# Reading substitutions in a minibinder against an SRPBCC family protein

The target is an SRPBCC family protein.

Target sequence: MHTTPSLLAELDALPARWEAHGTLAAPATAVAALLLAVAEGRVGDDNLLVLARASAARQGAMTVVAGARADTYRAEYAGPVEPVEIQVDRARSCLAVQSWYAGVHTVTAGPEGTRVTHAVQRVLPDHPGFADGIAELGLRTRMARDLNKVLAVIADRLGC

Starting binder: SNEPEYYIPHPSNYLVIVRRVSDLSESDITKSVDEDGVYEYRSRVLVQADDDDPDAKLTYEVRIFTDEEMSDEELRDIIDSIRELLDEYNN

In silico complex, binder last:
Amino acid sequence: MHTTPSLLAELDALPARWEAHGTLAAPATAVAALLLAVAEGRVGDDNLLVLARASAARQGAMTVVAGARADTYRAEYAGPVEPVEIQVDRARSCLAVQSWYAGVHTVTAGPEGTRVTHAVQRVLPDHPGFADGIAELGLRTRMARDLNKVLAVIADRLGC
Amino acid sequence: SNEPEYYIPHPSNYLVIVRRVSDLSESDITKSVDEDGVYEYRSRVLVQADDDDPDAKLTYEVRIFTDEEMSDEELRDIIDSIRELLDEYNN
């Protein structure tokens, strides 16, 4: 019996379809500590910043629970909506998230501080083709905007 | 009628709901905001159901939910793109 690959292992096997990039004038270790912070409980600004911006619009419906493997989590809504899968790899300074889209945020050191990349590797299959198109519509613009908002929160917290 | 709804979530937690409706008229984009600050944009788009029959048309209701107000330009671009996707789906 072979095991199911982790979310990150699955995404490592796929090329990025879309990417957004941003930078911060702060050490990569400090940025990673904030970006990769995941704790069980209600999603908020201090808990999984990538998802925090969405929970207020859903009336705080998302709650993080532990997943089956170390450093894996699920963000669950109150209702019939599919949970969001999360995997953190602190040694690689990255965080994988899967909903309708699956992608990875990666934190790397650079000459001007820290670079953060959000790559999306796949849109999940098995729905009408127009649904794929709608899910992809405006994705590139929203990825850049959403990444910039996350980075702005981090910058404010770090005083940069 | 009893048409299926398609819920299309986005990684940034924007939601698009698409449903076929019996009203054969297009509409302007209307905006509402609920008590929690969630914006809903609603429009009806008309598509060709059969390229060989100019009278064979379908209307879809498109609802877009977001926590941030969208510009008129962004909304028009999205709605036009959704119309094109629905047209391709039906042809």

All structures and outcomes here are inferred from computer predictions of the complex, not measured.

## Trial 1

The starting binder is the first parent, the design to beat. It receives leucine in place of Val16, a second-strand residue resting against target Ile134.

Predicted affinity is lower, and the variant cannot be placed reliably on the target. Leucine is longer than valine and less suited to strands, so it may fit poorly here.

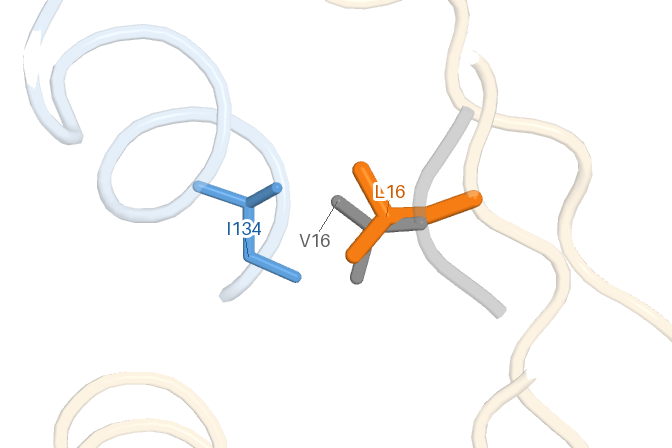
Leucine in place of Val16 near target Ile134, with the old side chain gray, the new one orange and the target blue. Dashes in these pictures mark polar contacts in a single prediction; the discussion ignores those that don't recur across predictions.

## Trial 2

Methionine goes in place of Tyr14, which lies on the second strand against target Arg142.

The variant is a better predicted binder and becomes the parent. Met14 still touches target Arg142, and its flexible chain may settle along the arginine more easily than a rigid ring does.

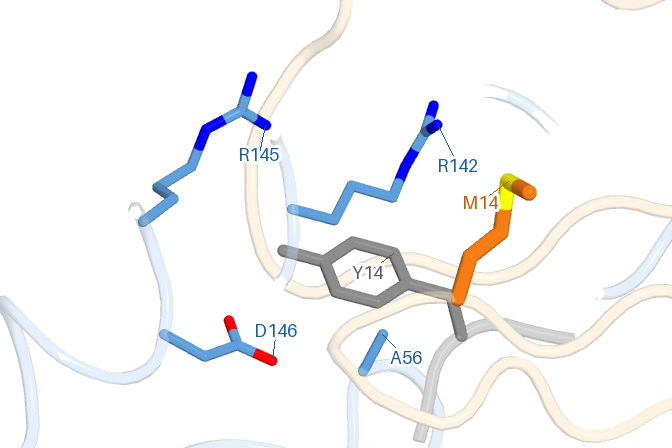
Methionine in place of Tyr14, with target Ala56, Arg142, Arg145 and Asp146.

## Trial 3

This trial puts arginine in place of Glu68, alanine in place of Glu74 and aspartate in place of Tyr89. Loop residue Glu68 forms salt bridges with target Arg145 and Lys149. On the binder's helix, Glu74 pairs with target Arg142, and Tyr89 covers target Pro128 and Phe130.

Predicted affinity is far lower, and no dependable pose emerges. Charge repulsion and lost aromatic packing could both contribute.

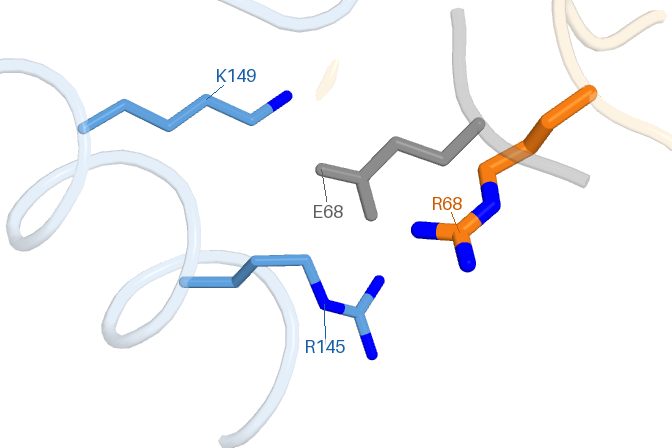
Arginine in place of Glu68, with target Arg145 and Lys149.

## Trial 4

Threonine is tried in place of Asn13, a loop residue that hydrogen-bonds to target Arg142 and, backbone to backbone, to target Ala54.

Predicted affinity is essentially unchanged, so the parent stays. Thr13 only grazes the target, which suggests that the asparagine's hydrogen bonds add little overall.

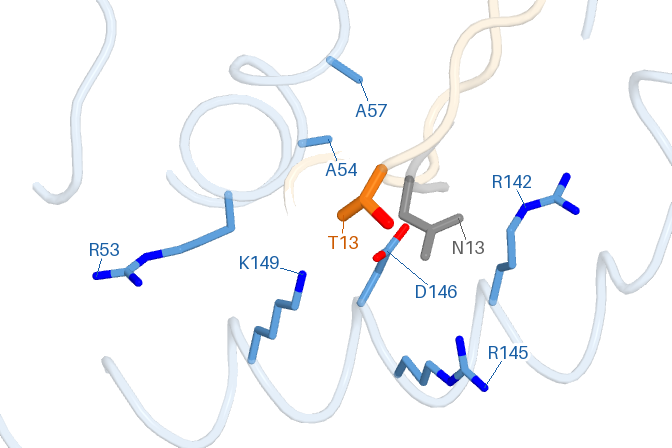
Threonine in place of Asn13, with target Arg53, Ala54, Arg142 and Asp146.

## Trial 5

The first strand takes arginine in place of Tyr6, whose ring lies against target Pro128 and Phe130.

This is a poorer predicted binder. Arg6 reaches the same partners, but packing is lost elsewhere, including that of binder Ile8 with target Trp100. An aromatic ring probably suits this nonpolar patch better than a charged group.

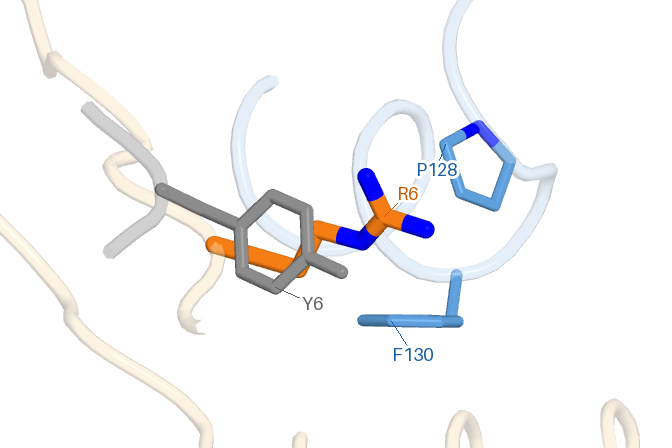
Arginine in place of Tyr6, with target Pro128 and Phe130.

## Trial 6

The substitutions are methionine in place of Phe65, glutamine in place of Glu68 and tyrosine in place of Glu74. Phe65, on the fifth strand, has no consistent target contact, while the glutamates pair with target Arg142, Arg145 and Lys149.

Predicted affinity comes out lower. Gln68 hydrogen-bonds to target Arg145 and Lys149, whereas Met65 and Tyr74 only brush the surface. Giving up salt bridges to this basic patch is a plausible cause.

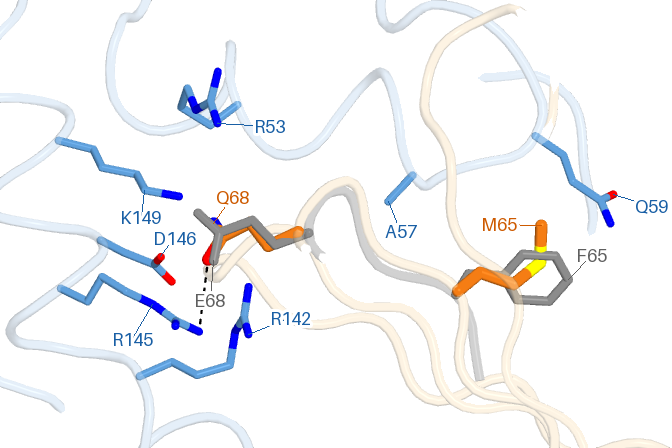
Glutamine in place of Glu68 and methionine in place of Phe65, with target Ala57, Arg145 and Lys149.

## Trial 7

Histidine goes in place of Asn13, the loop's hydrogen-bonding partner for target Ala54 and Arg142.

The variant is about level with the parent in predicted affinity and is not kept. His13 bonds instead to target Lys149 and the backbone of target Arg53, apparently an even trade.

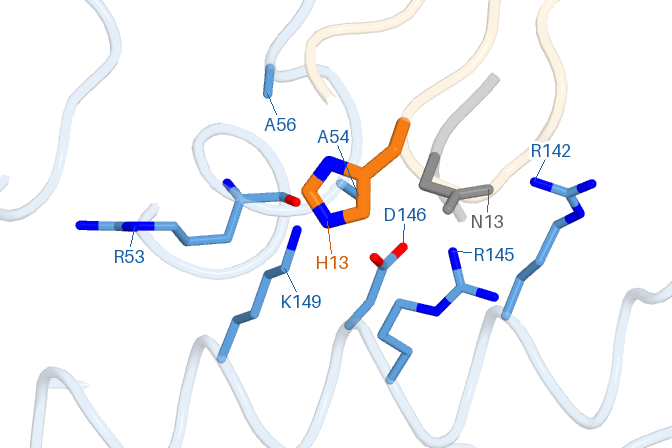
Histidine in place of Asn13, with target Arg53, Ala54, Arg142 and Lys149.

## Trial 8

Aspartates go in place of Ser12 and Asn13, and leucine in place of Asn90. Both loop residues contact target Arg142, and Asn13 also bonds to target Ala54. Asn90, on the helix, makes no lasting contact.

The result is a far poorer predicted binder, with no trustworthy pose. Adjacent negative charges might disturb this parent's loop, or the leucine might be unfavorable, but no contacts are available to decide.

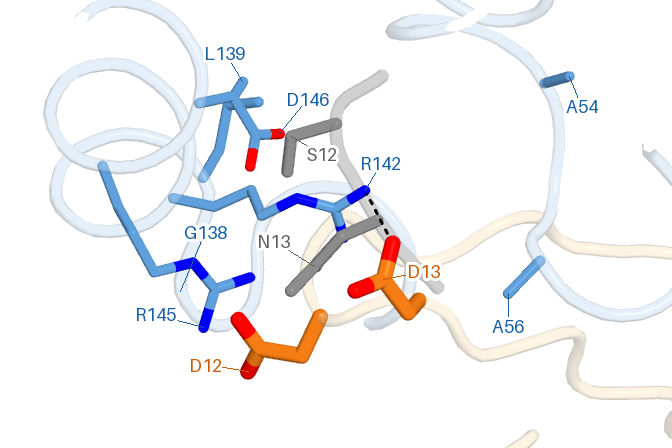
Aspartates in place of Ser12 and Asn13, with target Ala54, Arg142 and Asp146.

## Trial 9

This variant has phenylalanine in place of Tyr6, leucine in place of Phe65 and valine in place of Leu85. Tyr6 touches target Pro128 and Phe130, and Phe65 has no regular target partner. Leu85, on the helix, meets target Phe130, Gly133 and Ile134.

Predicted affinity is lower. Phe6 and Val85 retain the old partners, yet binder Glu74 loses its salt bridge and binder Tyr89 leaves target Pro128. The smaller side chains may alter how the helix sits.

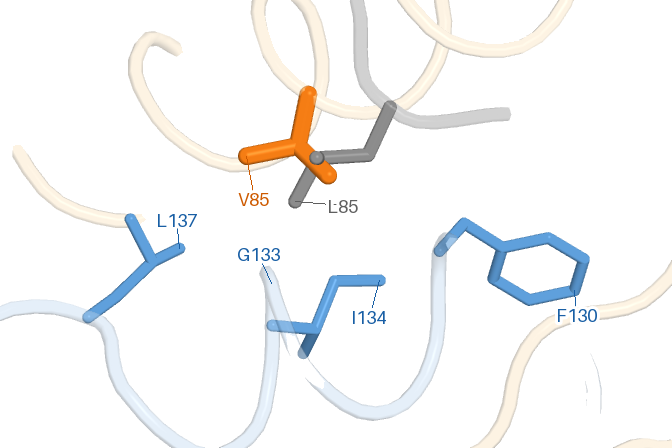
Valine in place of Leu85, with target Phe130, Gly133, Ile134 and Leu137.

## Trial 10

Alanine goes in place of Pro9, and leucines in place of Ser12 and Val16. The old residues lean on target Trp100, Arg142 and Ile134, respectively.

Predicted affinity is much lower, and the binder's placement is uncertain. Leu16 is unfavorable alone in trial 1, and the other substitutions may add strain around the first strand and its loop.

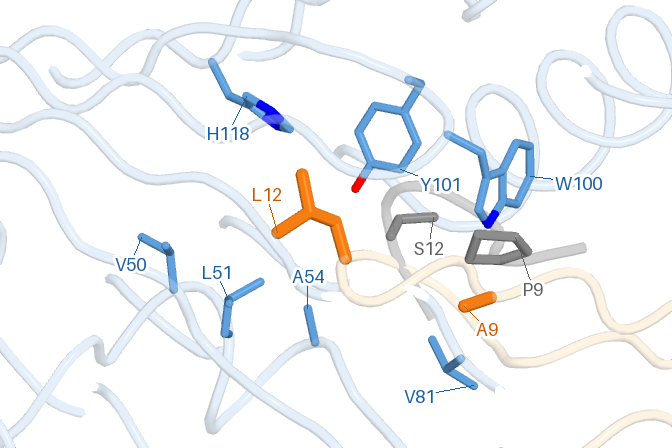
Leucine in place of Ser12 and alanine in place of Pro9, with target Val81, Trp100 and Tyr101.

## Trial 11

The binder receives leucine in place of His10, lysine in place of Glu74 and aspartate in place of Leu85. His10, on the first strand, hydrogen-bonds to the backbone of target Ala135 and Leu137. Glu74 pairs with target Arg142, and Leu85 sits against target Phe130, Gly133 and Ile134.

A much poorer predicted binder results, without a reliable pose. Aspartate would be costly to bury in a nonpolar patch, and lysine could repel the arginine, though no substitution can be blamed individually.

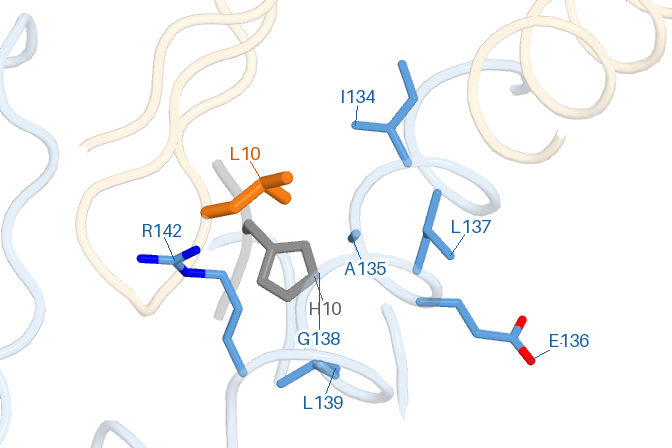
Leucine in place of His10, with target Ala135, Leu137 and Arg142.

## Trial 12

Here leucine stands in place of Asp67, glutamine in place of Glu68 and methionine in place of Ile82. In the loop, Asp67 touches target Ala56 and Glu68 pairs with target Arg145 and Lys149. Helix residue Ile82 meets target Ile134.

The variant has lower predicted affinity. Leu67 contacts target Ser55 and Met82 adds target Leu137, but Gln68 scarcely reaches the basic pair. As in trial 6, lost negative charge may be responsible.

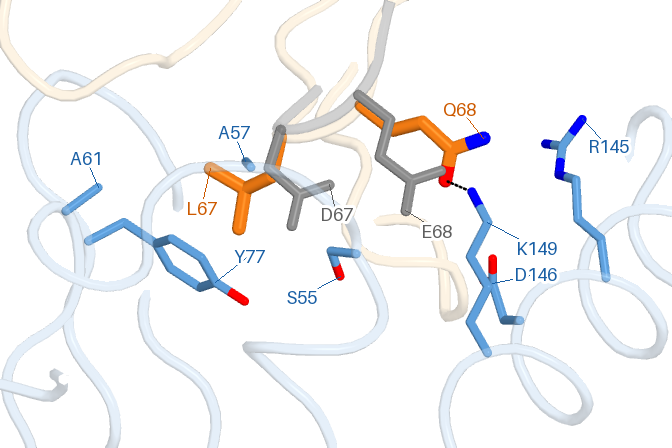
Leucine in place of Asp67 and glutamine in place of Glu68 near target Ser55, Arg145 and Lys149, with the old binder laid onto the new pose.

## Trial 13

Asparagine is tried in place of Ile8, a first-strand residue nestled among target Trp100, Ala131, Ile134 and Ala135.

Predicted affinity is far lower, and no convincing complex is found. This hydrophobic site probably offers an amide nothing to replace its hydrogen bonds with water.

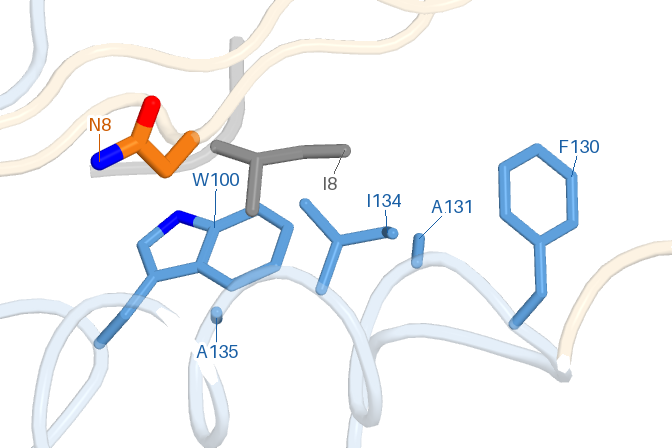
Asparagine in place of Ile8, with target Trp100, Ala131, Ile134 and Ala135.

## Trial 14

This trial combines phenylalanine in place of Asn13, isoleucine in place of Leu15 and asparagine in place of Asp67. Asn13 bonds to target Ala54 and Arg142, second-strand Leu15 touches target Val81, and Asp67 touches target Ala56.

The combination makes a poorer predicted binder. Phe13 lies against target Arg142, Ile15 only skims target Ala56, and Asn67 gains a backbone hydrogen bond with target Ser55. The cost could lie in lost packing, lost charge or the ring's bulk.

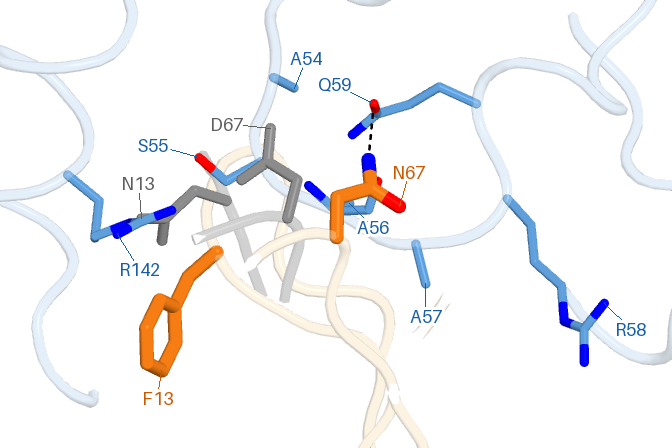
Phenylalanine in place of Asn13 and asparagine in place of Asp67, with target Ala54, Ser55 and Arg142.

## Trial 15

Isoleucine goes in place of Val38, a fourth-strand residue touching target Ala57, and aspartate in place of Glu68, the partner of target Arg145 and Lys149.

Predicted affinity is higher, and both substitutions join Met14 in the new parent. Asp68 keeps the salt bridges despite nearby target Asp146, while Ile38 just brushes target Ala56. Binder Asn13 gains a hydrogen bond to target Asp146, and binder Glu74 switches to target Arg145. This rearranged polar network may explain the gain, though neither substitution is tested alone.

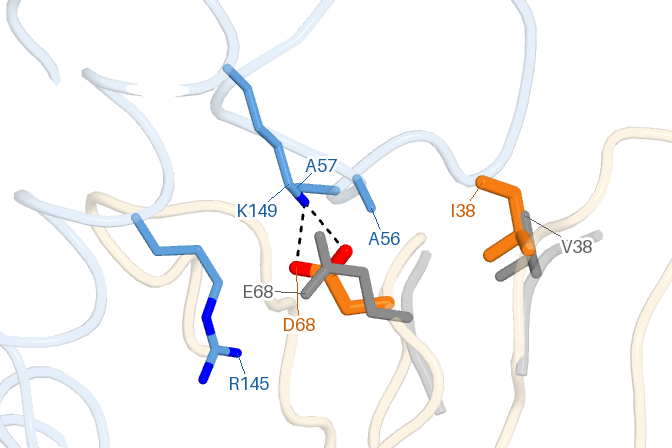
Aspartate in place of Glu68 and isoleucine in place of Val38, with target Ala56, Ala57, Arg145 and Lys149.

## Trial 16

Aspartate is tried in place of Tyr6, the ring against target Pro128 and Phe130.

Predicted affinity falls below the parent's. Asp6 holds no stable contact, and the binder shifts on the target. Together with trial 5, this suggests that neither charge substitutes well for the ring's packing.

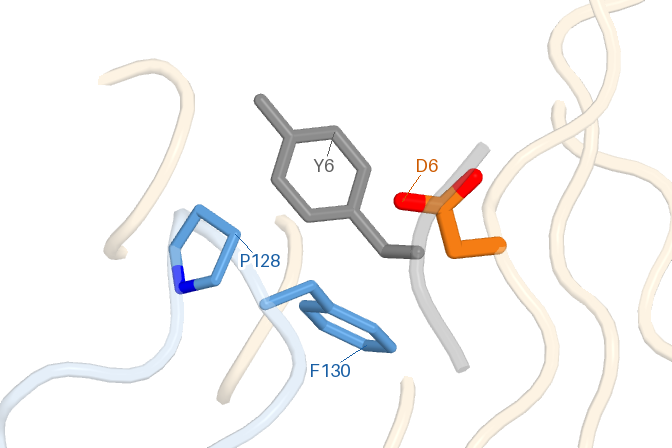
Aspartate in place of Tyr6, with target Pro128 and Phe130.

## Trial 17

Glutamine goes in place of Ile17, and phenylalanines in place of Ile82 and Leu85. Second-strand Ile17 grazes target Gln59. Both helix residues meet target Ile134, with Leu85 also against target Phe130 and Gly133.

This is a far poorer predicted binder whose pose remains unresolved. The rings may overcrowd the helix face, while glutamine may weaken the strand.

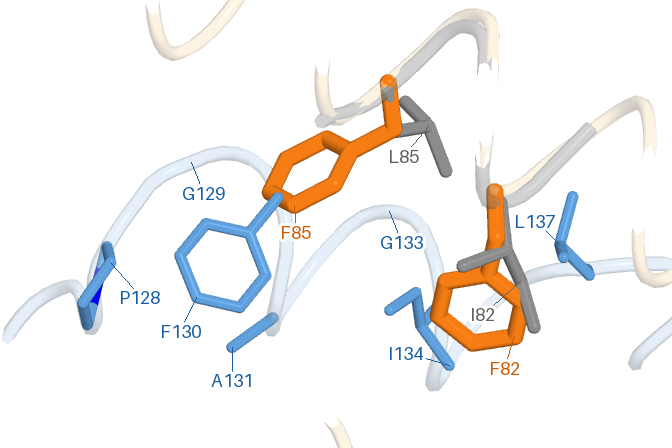
Phenylalanines in place of Ile82 and Leu85 near target Phe130 and Ile134, with the variant laid onto the parent's pose.

## Trial 18

Leucine goes in place of His10, and aspartates in place of Ser12 and Asn13. His10 hydrogen-bonds to target Ala135 and Arg142, Ser12 to target Arg142, and Asn13 to target Asp146.

Predicted affinity is far higher, and this variant becomes the parent. Leu10 fits against target Ile134 and Gly138, and Asp13 against target Arg53 and Ala54. Asp12 forms salt bridges with target Arg142, Arg145 and Lys149, which plausibly outweigh its closeness to target Asp146.

The same substitutions appear in far poorer predicted binders in trials 8 and 11. Their companions there may have done the harm, or they may need each other or the newer parent.

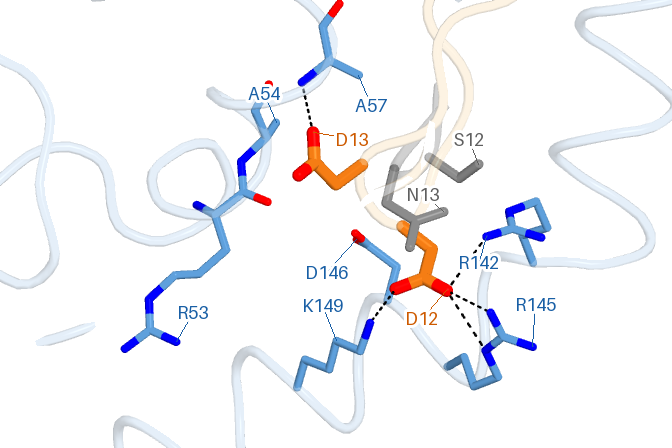
Aspartates in place of Ser12 and Asn13, with target Arg53, Arg142, Arg145, Asp146 and Lys149.

## What the predictions favor

The best design comes from trial 18 and is a far better predicted binder than the start. It carries the new residues Leu10, Asp12, Asp13, Met14, Ile38 and Asp68.

Final binder: SNEPEYYIPLPDDMLVIVRRVSDLSESDITKSVDEDGIYEYRSRVLVQADDDDPDAKLTYEVRIFTDDEMSDEELRDIIDSIRELLDEYNN

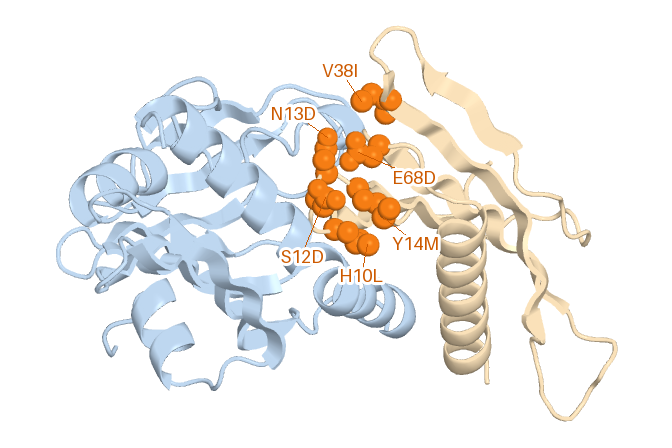
The final complex, with the target pale blue, the binder pale orange and side chains that differ from the start as orange spheres.

Against target Trp100, Pro128, Phe130 and Ile134, the predictions favor a closely fitted hydrophobic face. The binder supplies aliphatic Ile8, Leu10, Val16, Ile82 and Leu85, with aromatic rings at positions 6 and 89. Single substitutions support this at positions 6, 8 and 16, while the other evidence comes from combinations.

Against target Arg142, Arg145 and Lys149, they favor acidic side chains at binder positions 12, 67, 68 and 74, although these are only tested in groups. Methionine is preferred to tyrosine at position 14, and position 13 accepts several polar residues.

The predictions argue against a polar residue at binder position 8, a charge at 6 or leucine at 16. Less directly, they also disfavor charged or oversized side chains on the helix's hydrophobic face, and removal of the acids facing the target's basic patch.